Researcher: The target is an AraC family transcriptional regulator from Lachnospiraceae, possibly a single domain: MPDLTKHNIPVAVINIIEWIRLYYNQPLTVQELAEMFGYNPTYLSSLFKKYTGYPLINYINRTRIAISKNLLINDITLKVRTIGKLCGFQDEKLFMKVFKKIEGITPTQYRDTFSHKHMNR

The starting minibinder is: SEEAIKAVQKLLEALKKAGRKANREMRAKGEENSPEGQKISEKINSLFAILFSLLYSLMGDDSIFFFFLNQ

In silico complex, binder last:
Amino acid sequence: MPDLTKHNIPVAVINIIEWIRLYYNQPLTVQELAEMFGYNPTYLSSLFKKYTGYPLINYINRTRIAISKNLLINDITLKVRTIGKLCGFQDEKLFMKVFKKIEGITPTQYRDTFSHKHMNR
Amino acid sequence: SEEAIKAVQKLLEALKKAGRKANREMRAKGEENSPEGQKISEKINSLFAILFSLLYSLMGDDSIFFFFLNQ
Repeated sequence: MPDLTKHNIPVAVINIIEWIRLYYNQPLTVQELAEMFGYNPTYLSSLFKKYTGYPLINYINRTRIAISKNLLINDITLKVRTIGKLCGFQDEKLFMKVFKKIEGITPTQYRDTFSHKHMNR
Repeated sequence: SEEAIKAVQKLLEALKKAGRKANREMRAKGEENSPEGQKISEKINSLFAILFSLLYSLMGDDSIFFFFLNQ
């Protein structure tokens, strides 16, 4: 059964996942999302973790990192700091820290390992 | 069409603003957990769900499964 609403997943959790998918590159806060969908921020974050496995802020960061991985390998002319900004990180150092925390390696190391153009040099 | 997708995206932004305003007003009155506050929150969430479903039907995506398919 592909319809997740039949598994009692709250509509708000689904809506937030979709909102993040579309707007990951913009400022997103737990407070703002909670207000948009009518929840207490602390309750929303724990509800989100219950159904997704991640606190809301961690889910936002993971979405941004997933997008950055595609950019790193598919457009090797984009500078790492530009990719971090395009994905919604406020500065390059934060992007580098979060990327390494999630992926275990730096964005440059990720690009060097998985880029076709790097492999053809 | 591309025009229809852009129109739905504009509706999403308008709903974001309206939803924040309505929920913030209910919280300021202490009514966020009242029947009226819950009905407003439910209506806002239902409208979001309709708009997302429409958007991904126009784009050809199954939005409900996107998160799980990319884990």

Modeller: All structures and the effects of every swap are computed predictions, not measurements.

Researcher: The binder's Gly19 grazes the target's Glu35 and Met36, and its Phe48 rests against the target's Asn15, Trp19, Met36 and Phe37. Which way do G19P and F48W push binding?

Modeller: Sharply downward, as predicted, with no reliable placement. Proline may disrupt the first helix, but neither swap is isolated. The starting design remains the template, our best so far.

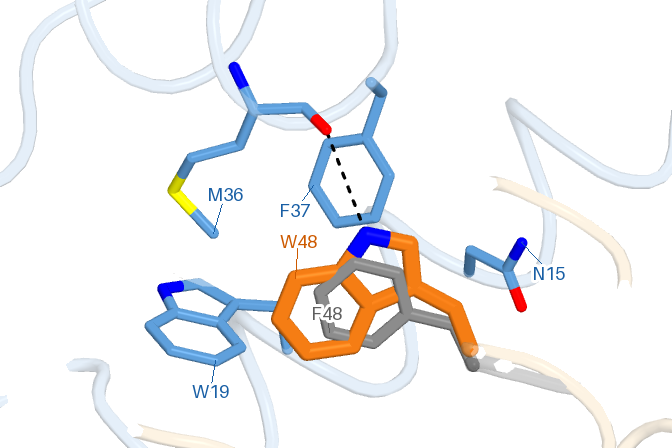
F48W by the target's Asn15, Trp19, Met36 and Phe37, with the old side chain gray, the new orange and target residues blue. Throughout, dashed lines are the polar contacts of just the one model drawn; only those that persist from model to model count as bonds in the text.

Researcher: The binder's Lys16 lies against the target's Trp19 and Met36 and salt-bridges Glu32. Is the K16R variant less sticky?

Modeller: No, it is predicted to be about equally sticky. Arginine, also long and positive, keeps those contacts. The template stays.

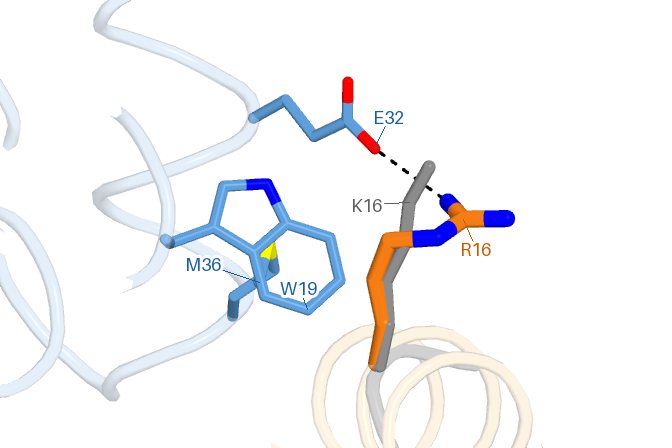
K16R beside the target's Trp19, Glu32 and Met36.

Researcher: The binder's Phe66, in the third helix, has no lasting target contact. True or false: F66N weakens binding.

Modeller: False; predicted binding improves, and this becomes the template. Asparagine finds no steady partner either, so the contacts leave the gain unexplained.

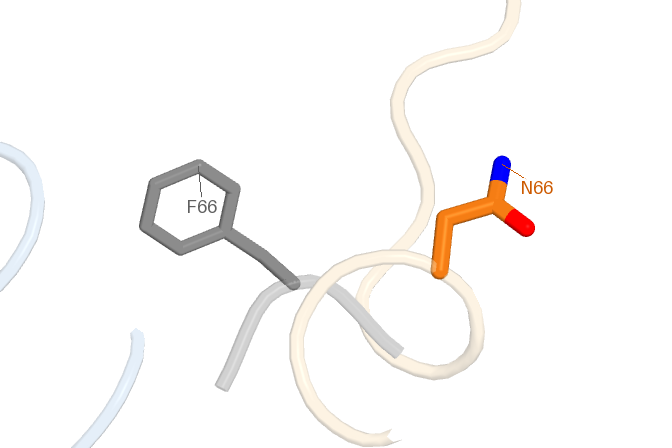
F66N, with the old binder overlaid on the new pose and no target residue nearby.

Researcher: The binder's Phe48 still meets the target's Asn15, Trp19, Met36 and Phe37, while its Phe67 now lacks steady contacts. Would F48W with F67N bind differently?

Modeller: Yes, more weakly in the prediction, so both are dropped. Tryptophan keeps those neighbours and hydrogen-bonds to the target's Met36 backbone, but the binder's Asn23 loses its bond there. The new asparagine stays unengaged. Either swap could be responsible.

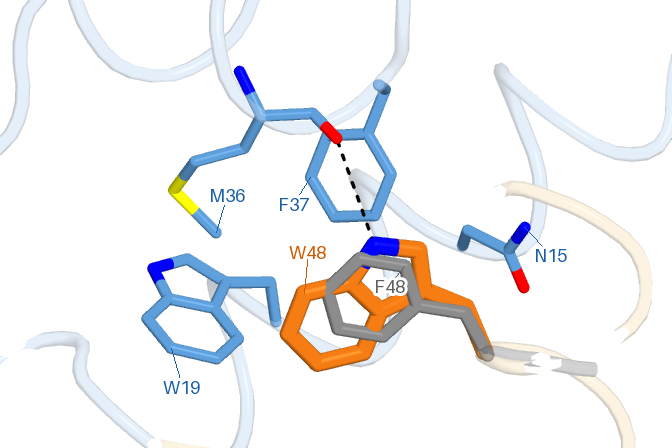
F48W among the target's Asn15, Trp19, Met36 and Phe37.

Researcher: The binder's Arg24 salt-bridges the target's Glu35. What would you expect from R24N?

Modeller: Expect roughly unchanged binding, leaving the template in place. Asparagine touches that glutamate without pairing charges, so the bridge seems dispensable.

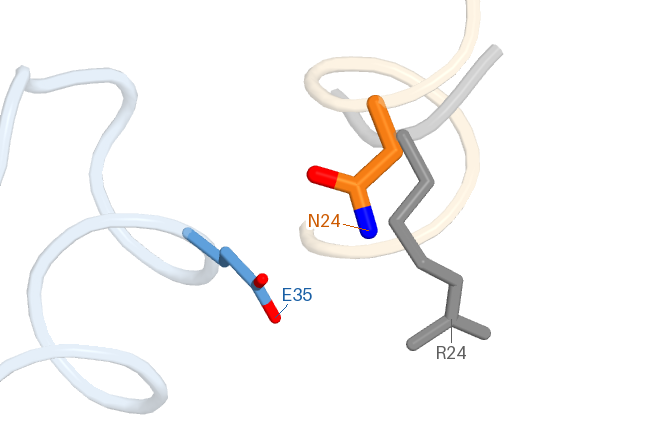
R24N next to the target's Glu35.

Researcher: Back to the binder's Lys16, on the target's Trp19, Met36 and Glu32. Is K16Y a downgrade?

Modeller: Yes, a predicted downgrade, and we discard it. Tyrosine keeps the nonpolar contacts but loses the salt bridge, suggesting that positive charge matters here.

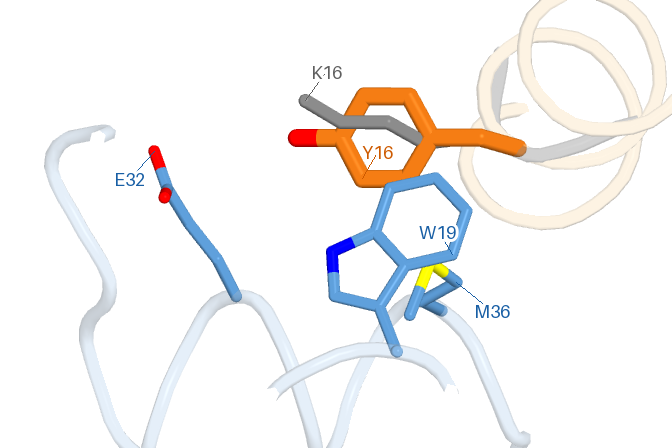
K16Y with the target's Trp19, Glu32 and Met36.

Researcher: The binder's Asn23 touches the target's Gly38 and hydrogen-bonds to the Glu35 and Met36 backbone. Its Tyr56 hydrogen-bonds to the target's Glu18. Which way do N23F and Y56R move binding?

Modeller: Upward, by prediction, and both join the template. Phenylalanine spreads over the target's Glu35, Gly38 and Tyr39, while arginine salt-bridges Glu18. Covering the loop and matching the charge could both help.

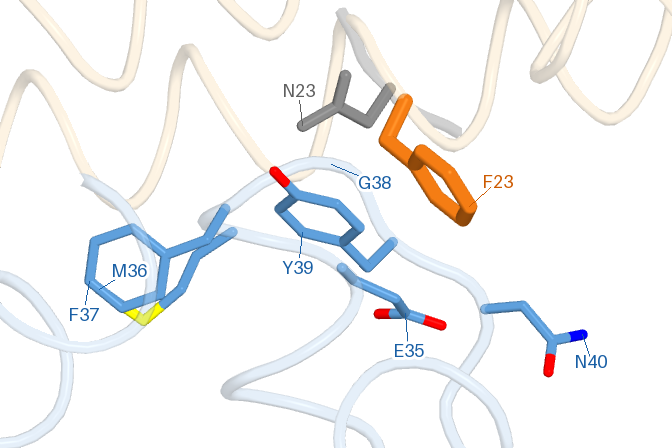
N23F near the target's Glu35, Gly38 and Tyr39.

Researcher: The binder's Phe48 sits on the target's Asn15, Trp19, Met36 and Phe37, its Phe68 on the target's Tyr24 and Ile67, and its Gln71 skims the target's Asn70. Do F48L, F68W and Q71W make it less sticky?

Modeller: Yes, far less in the prediction, so none is kept. The binder shifts, leucine misses the target's Met36, and both tryptophans reach the target's Tyr59 and other residues. The smaller leucine may fill its site poorly, though the swaps are confounded.

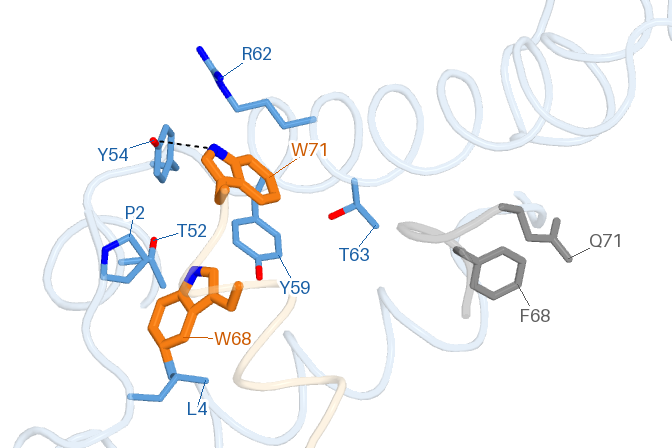
F68W and Q71W near the target's Leu4, Tyr54, Tyr59 and Arg62, with the old binder overlaid on the new pose.

Researcher: The binder's Ser41 hydrogen-bonds to the target's Gly38 backbone, and its Phe68 meets the target's Tyr24 and Ile67. True or false: S41Y with F68W binds less well.

Modeller: True, as modelled, and the template stands. Tyrosine trades the hydrogen bond for contact with the target's Phe37 and Gly38, and tryptophan moves to the target's Tyr59. Either ring might fit awkwardly.

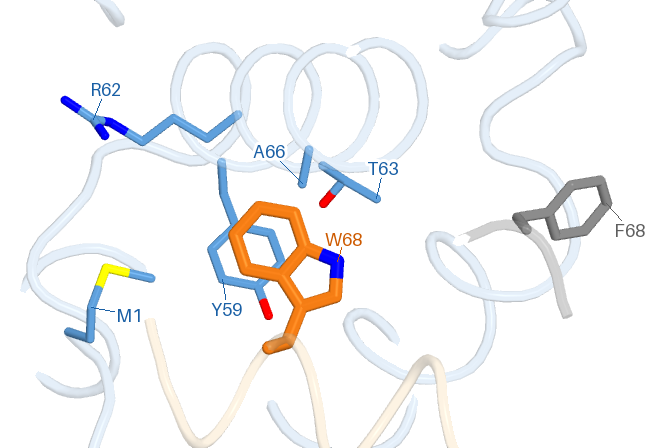
F68W near the target's Tyr59 and Arg62, with the old binder overlaid on the new pose.

Researcher: In the second helix, the binder's Asn45 hydrogen-bonds to the target's Asn15 and Phe37 backbone. Its Phe52 covers the target's Asn15, Glu18, Trp19 and Leu22. Would N45Y with F52I change binding?

Modeller: Yes, it is predicted to be much weaker, so neither stays. Tyrosine loses one bond to the target's Asn15, isoleucine no longer reaches Asn15 or Trp19, and the binder shifts. Both losses plausibly loosen the central fit.

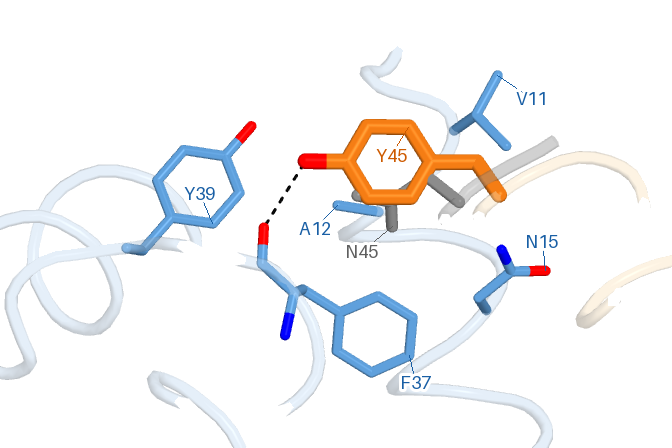
N45Y amid the target's Val11, Ala12, Asn15 and Phe37.

Researcher: The binder's Ala49 only brushes the target's Val11 and Asn15. What should A49S do?

Modeller: Expect about the same binding. Serine is similarly small and just as lightly engaged. The template keeps alanine.

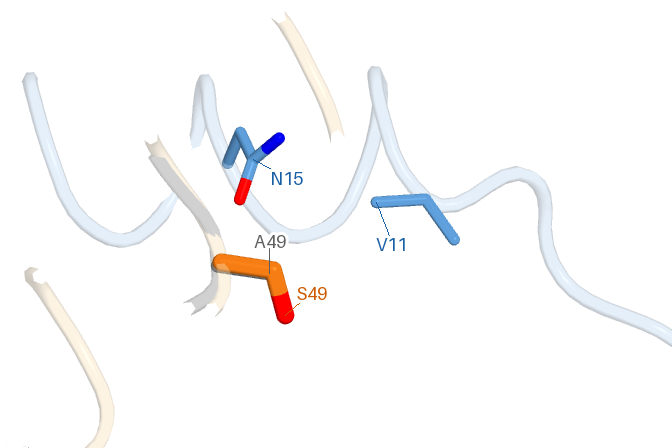
A49S beside the target's Val11 and Asn15.

Researcher: The binder's Leu12 skims the target's Trp19, Leu22 and Tyr23, and its Lys16 bridges to the target's Glu32. Is L12N with K16R a downgrade?

Modeller: Yes, a large predicted downgrade, and it is set aside. Asparagine hydrogen-bonds to the target's Tyr23, but the binder shifts and arginine misses Glu32. K16R was neutral on an earlier template, so suspicion falls on the polar asparagine beside a hydrophobic patch, or on the combination.

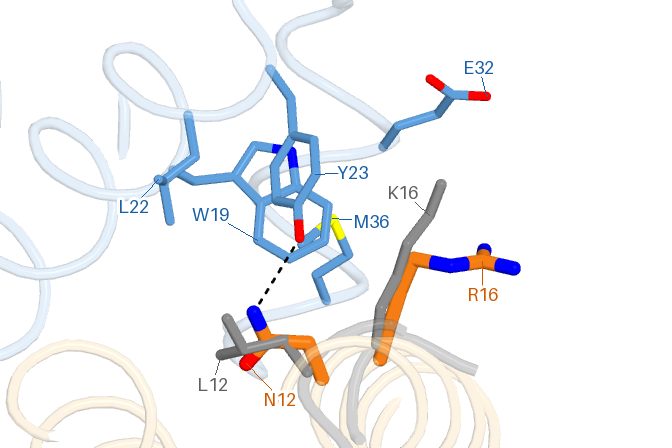
L12N and K16R by the target's Trp19, Tyr23 and Glu32.

Researcher: Again, the binder's Ser41 bonds to the target's Gly38 backbone. Where does S41R push binding?

Modeller: Essentially nowhere, as predicted, so serine stays. Arginine keeps that bond and reaches the target's Tyr39, but the binder shifts and its Arg20 loses the target's Glu32. These changes may cancel.

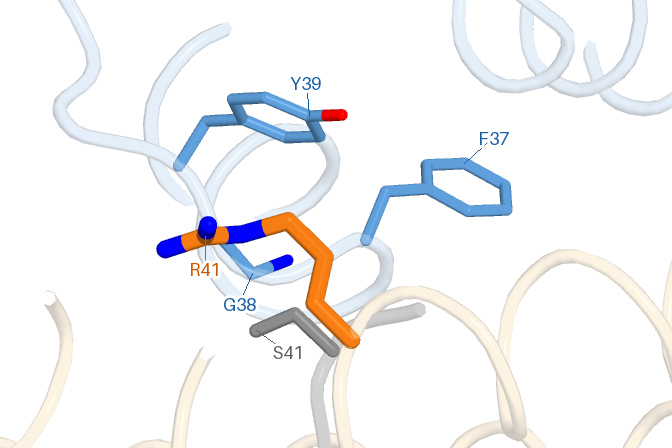
S41R alongside the target's Phe37, Gly38 and Tyr39.

Researcher: The binder's Lys16 touches the target's Trp19 and Met36 and pairs with Glu32. Is K16L less sticky?

Modeller: Yes, the prediction is much less sticky, and lysine remains. Leucine keeps only the nonpolar contacts, and the binder shifts. As with tyrosine, the missing salt bridge is the likely cause.

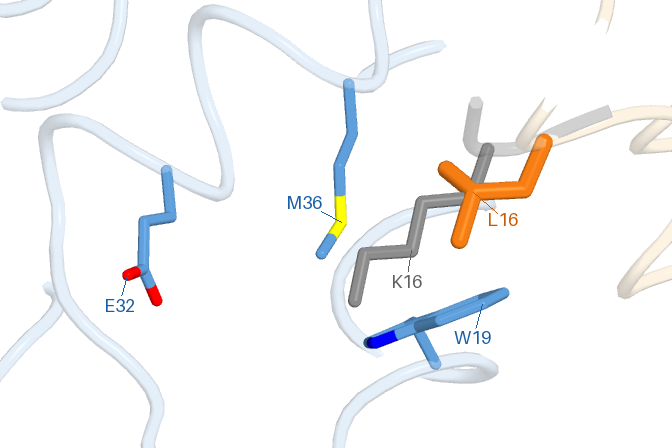
K16L against the target's Trp19, Glu32 and Met36.

Researcher: The binder's Gln9 grazes the target's Tyr23. Its Arg20 touches the target's Met36 and salt-bridges Glu32 and Glu35, and its Asp61 backbone bonds to the target's Arg21. True or false: Q9Y, R20I and D61E together weaken binding.

Modeller: False; predicted binding is stronger, giving a new template. The binder shifts, tyrosine settles on the target's Leu22 and Tyr23, and isoleucine keeps arginine's three neighbours without the bridges. The new glutamate has no steady partner. Nonpolar packing may explain the gain, but no swap can be singled out.

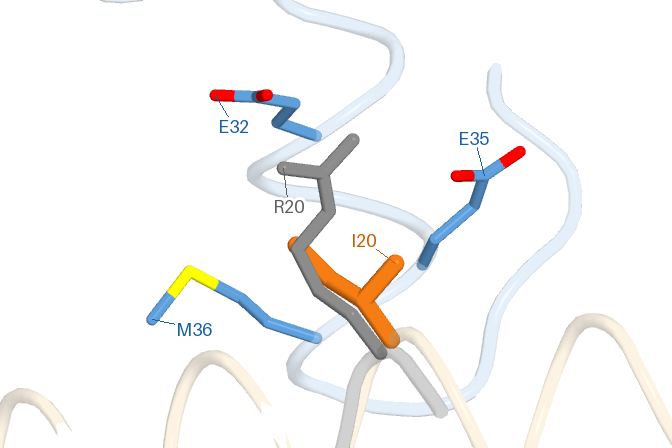
R20I facing the target's Glu32, Glu35 and Met36.

Researcher: The binder's Ser41 now just brushes the target's Phe37 and Gly38, while its Ser63 and Ile64 have no steady contacts. Would S41R, S63E and I64L bind differently?

Modeller: Yes, far more weakly by prediction, with no trustworthy placement, so all are dropped. S41R was tolerated earlier, and the contacts offer no explanation.

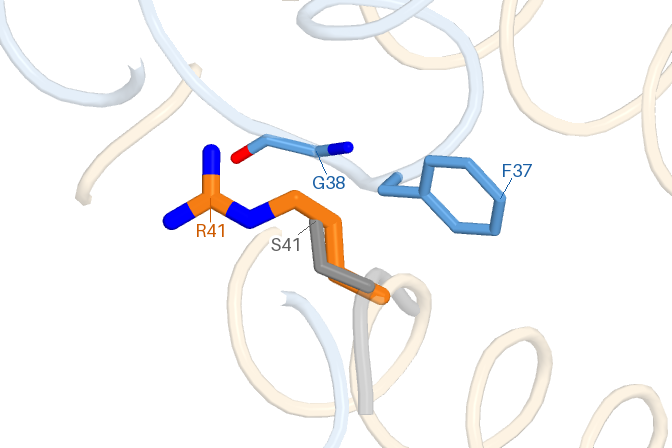
S41R near the target's Phe37 and Gly38, with the variant overlaid on the earlier design's pose.

Researcher: The binder's Ile20 rests on the target's Glu32, Glu35 and Met36. What would you expect from I20D?

Modeller: Expect weaker binding, so isoleucine stays. Aspartate only skims the target's Met36, the binder shifts, and its Lys16 loses the salt bridge. The target's two glutamates probably repel the added negative charge.

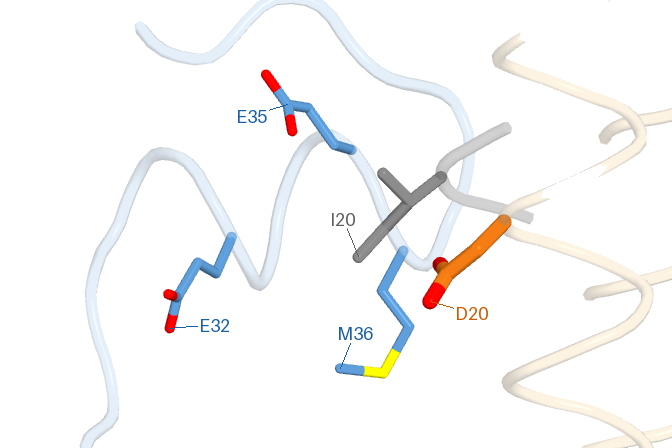
I20D near the target's Glu32, Glu35 and Met36.

Researcher: Which design comes out best, and what does this target want?

Modeller: The best carries Q9Y, R20I, N23F, Y56R, D61E and F66N, with a confidently modelled interface and far better predicted binding than the start: SEEAIKAVYKLLEALKKAGIKAFREMRAKGEENSPEGQKISEKINSLFAILFSLLRSLMGEDSIFNFFLNQ

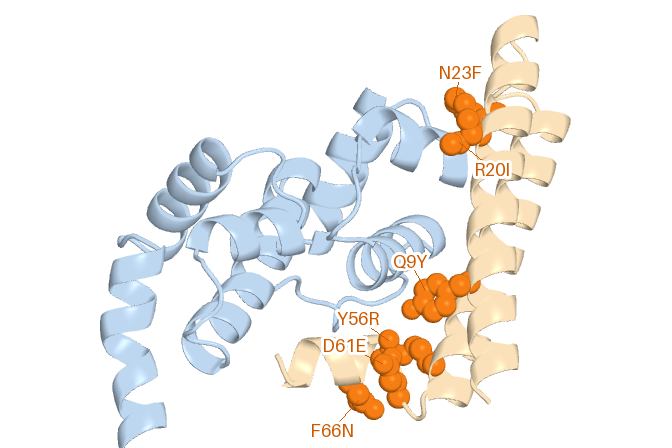
The final complex, with the target pale blue, the binder pale orange and changed side chains as orange spheres.

Modeller: The predictions favor two helices covering the target's Trp19, Leu22, Met36 and Phe37, with positive charges facing its glutamates. The clearest need is a long, positive side chain at binder position 16, paired with the target's Glu32.

With less certainty, since these positions changed in groups, they favor keeping the binder's Phe48, Phe52 and Leu12 for packing and Asn45 for hydrogen bonds. Likewise, they favor the binder's Tyr9 and Phe23 as flanking rings, Ile20 against the target's Met36, and Arg56 opposite the target's Glu18. Binder positions 24, 41 and 49 tolerate some change.

Avoid an uncharged residue at binder position 16 or an acidic one at 20, and be wary of proline within the first helix or tryptophan at 48 and 68.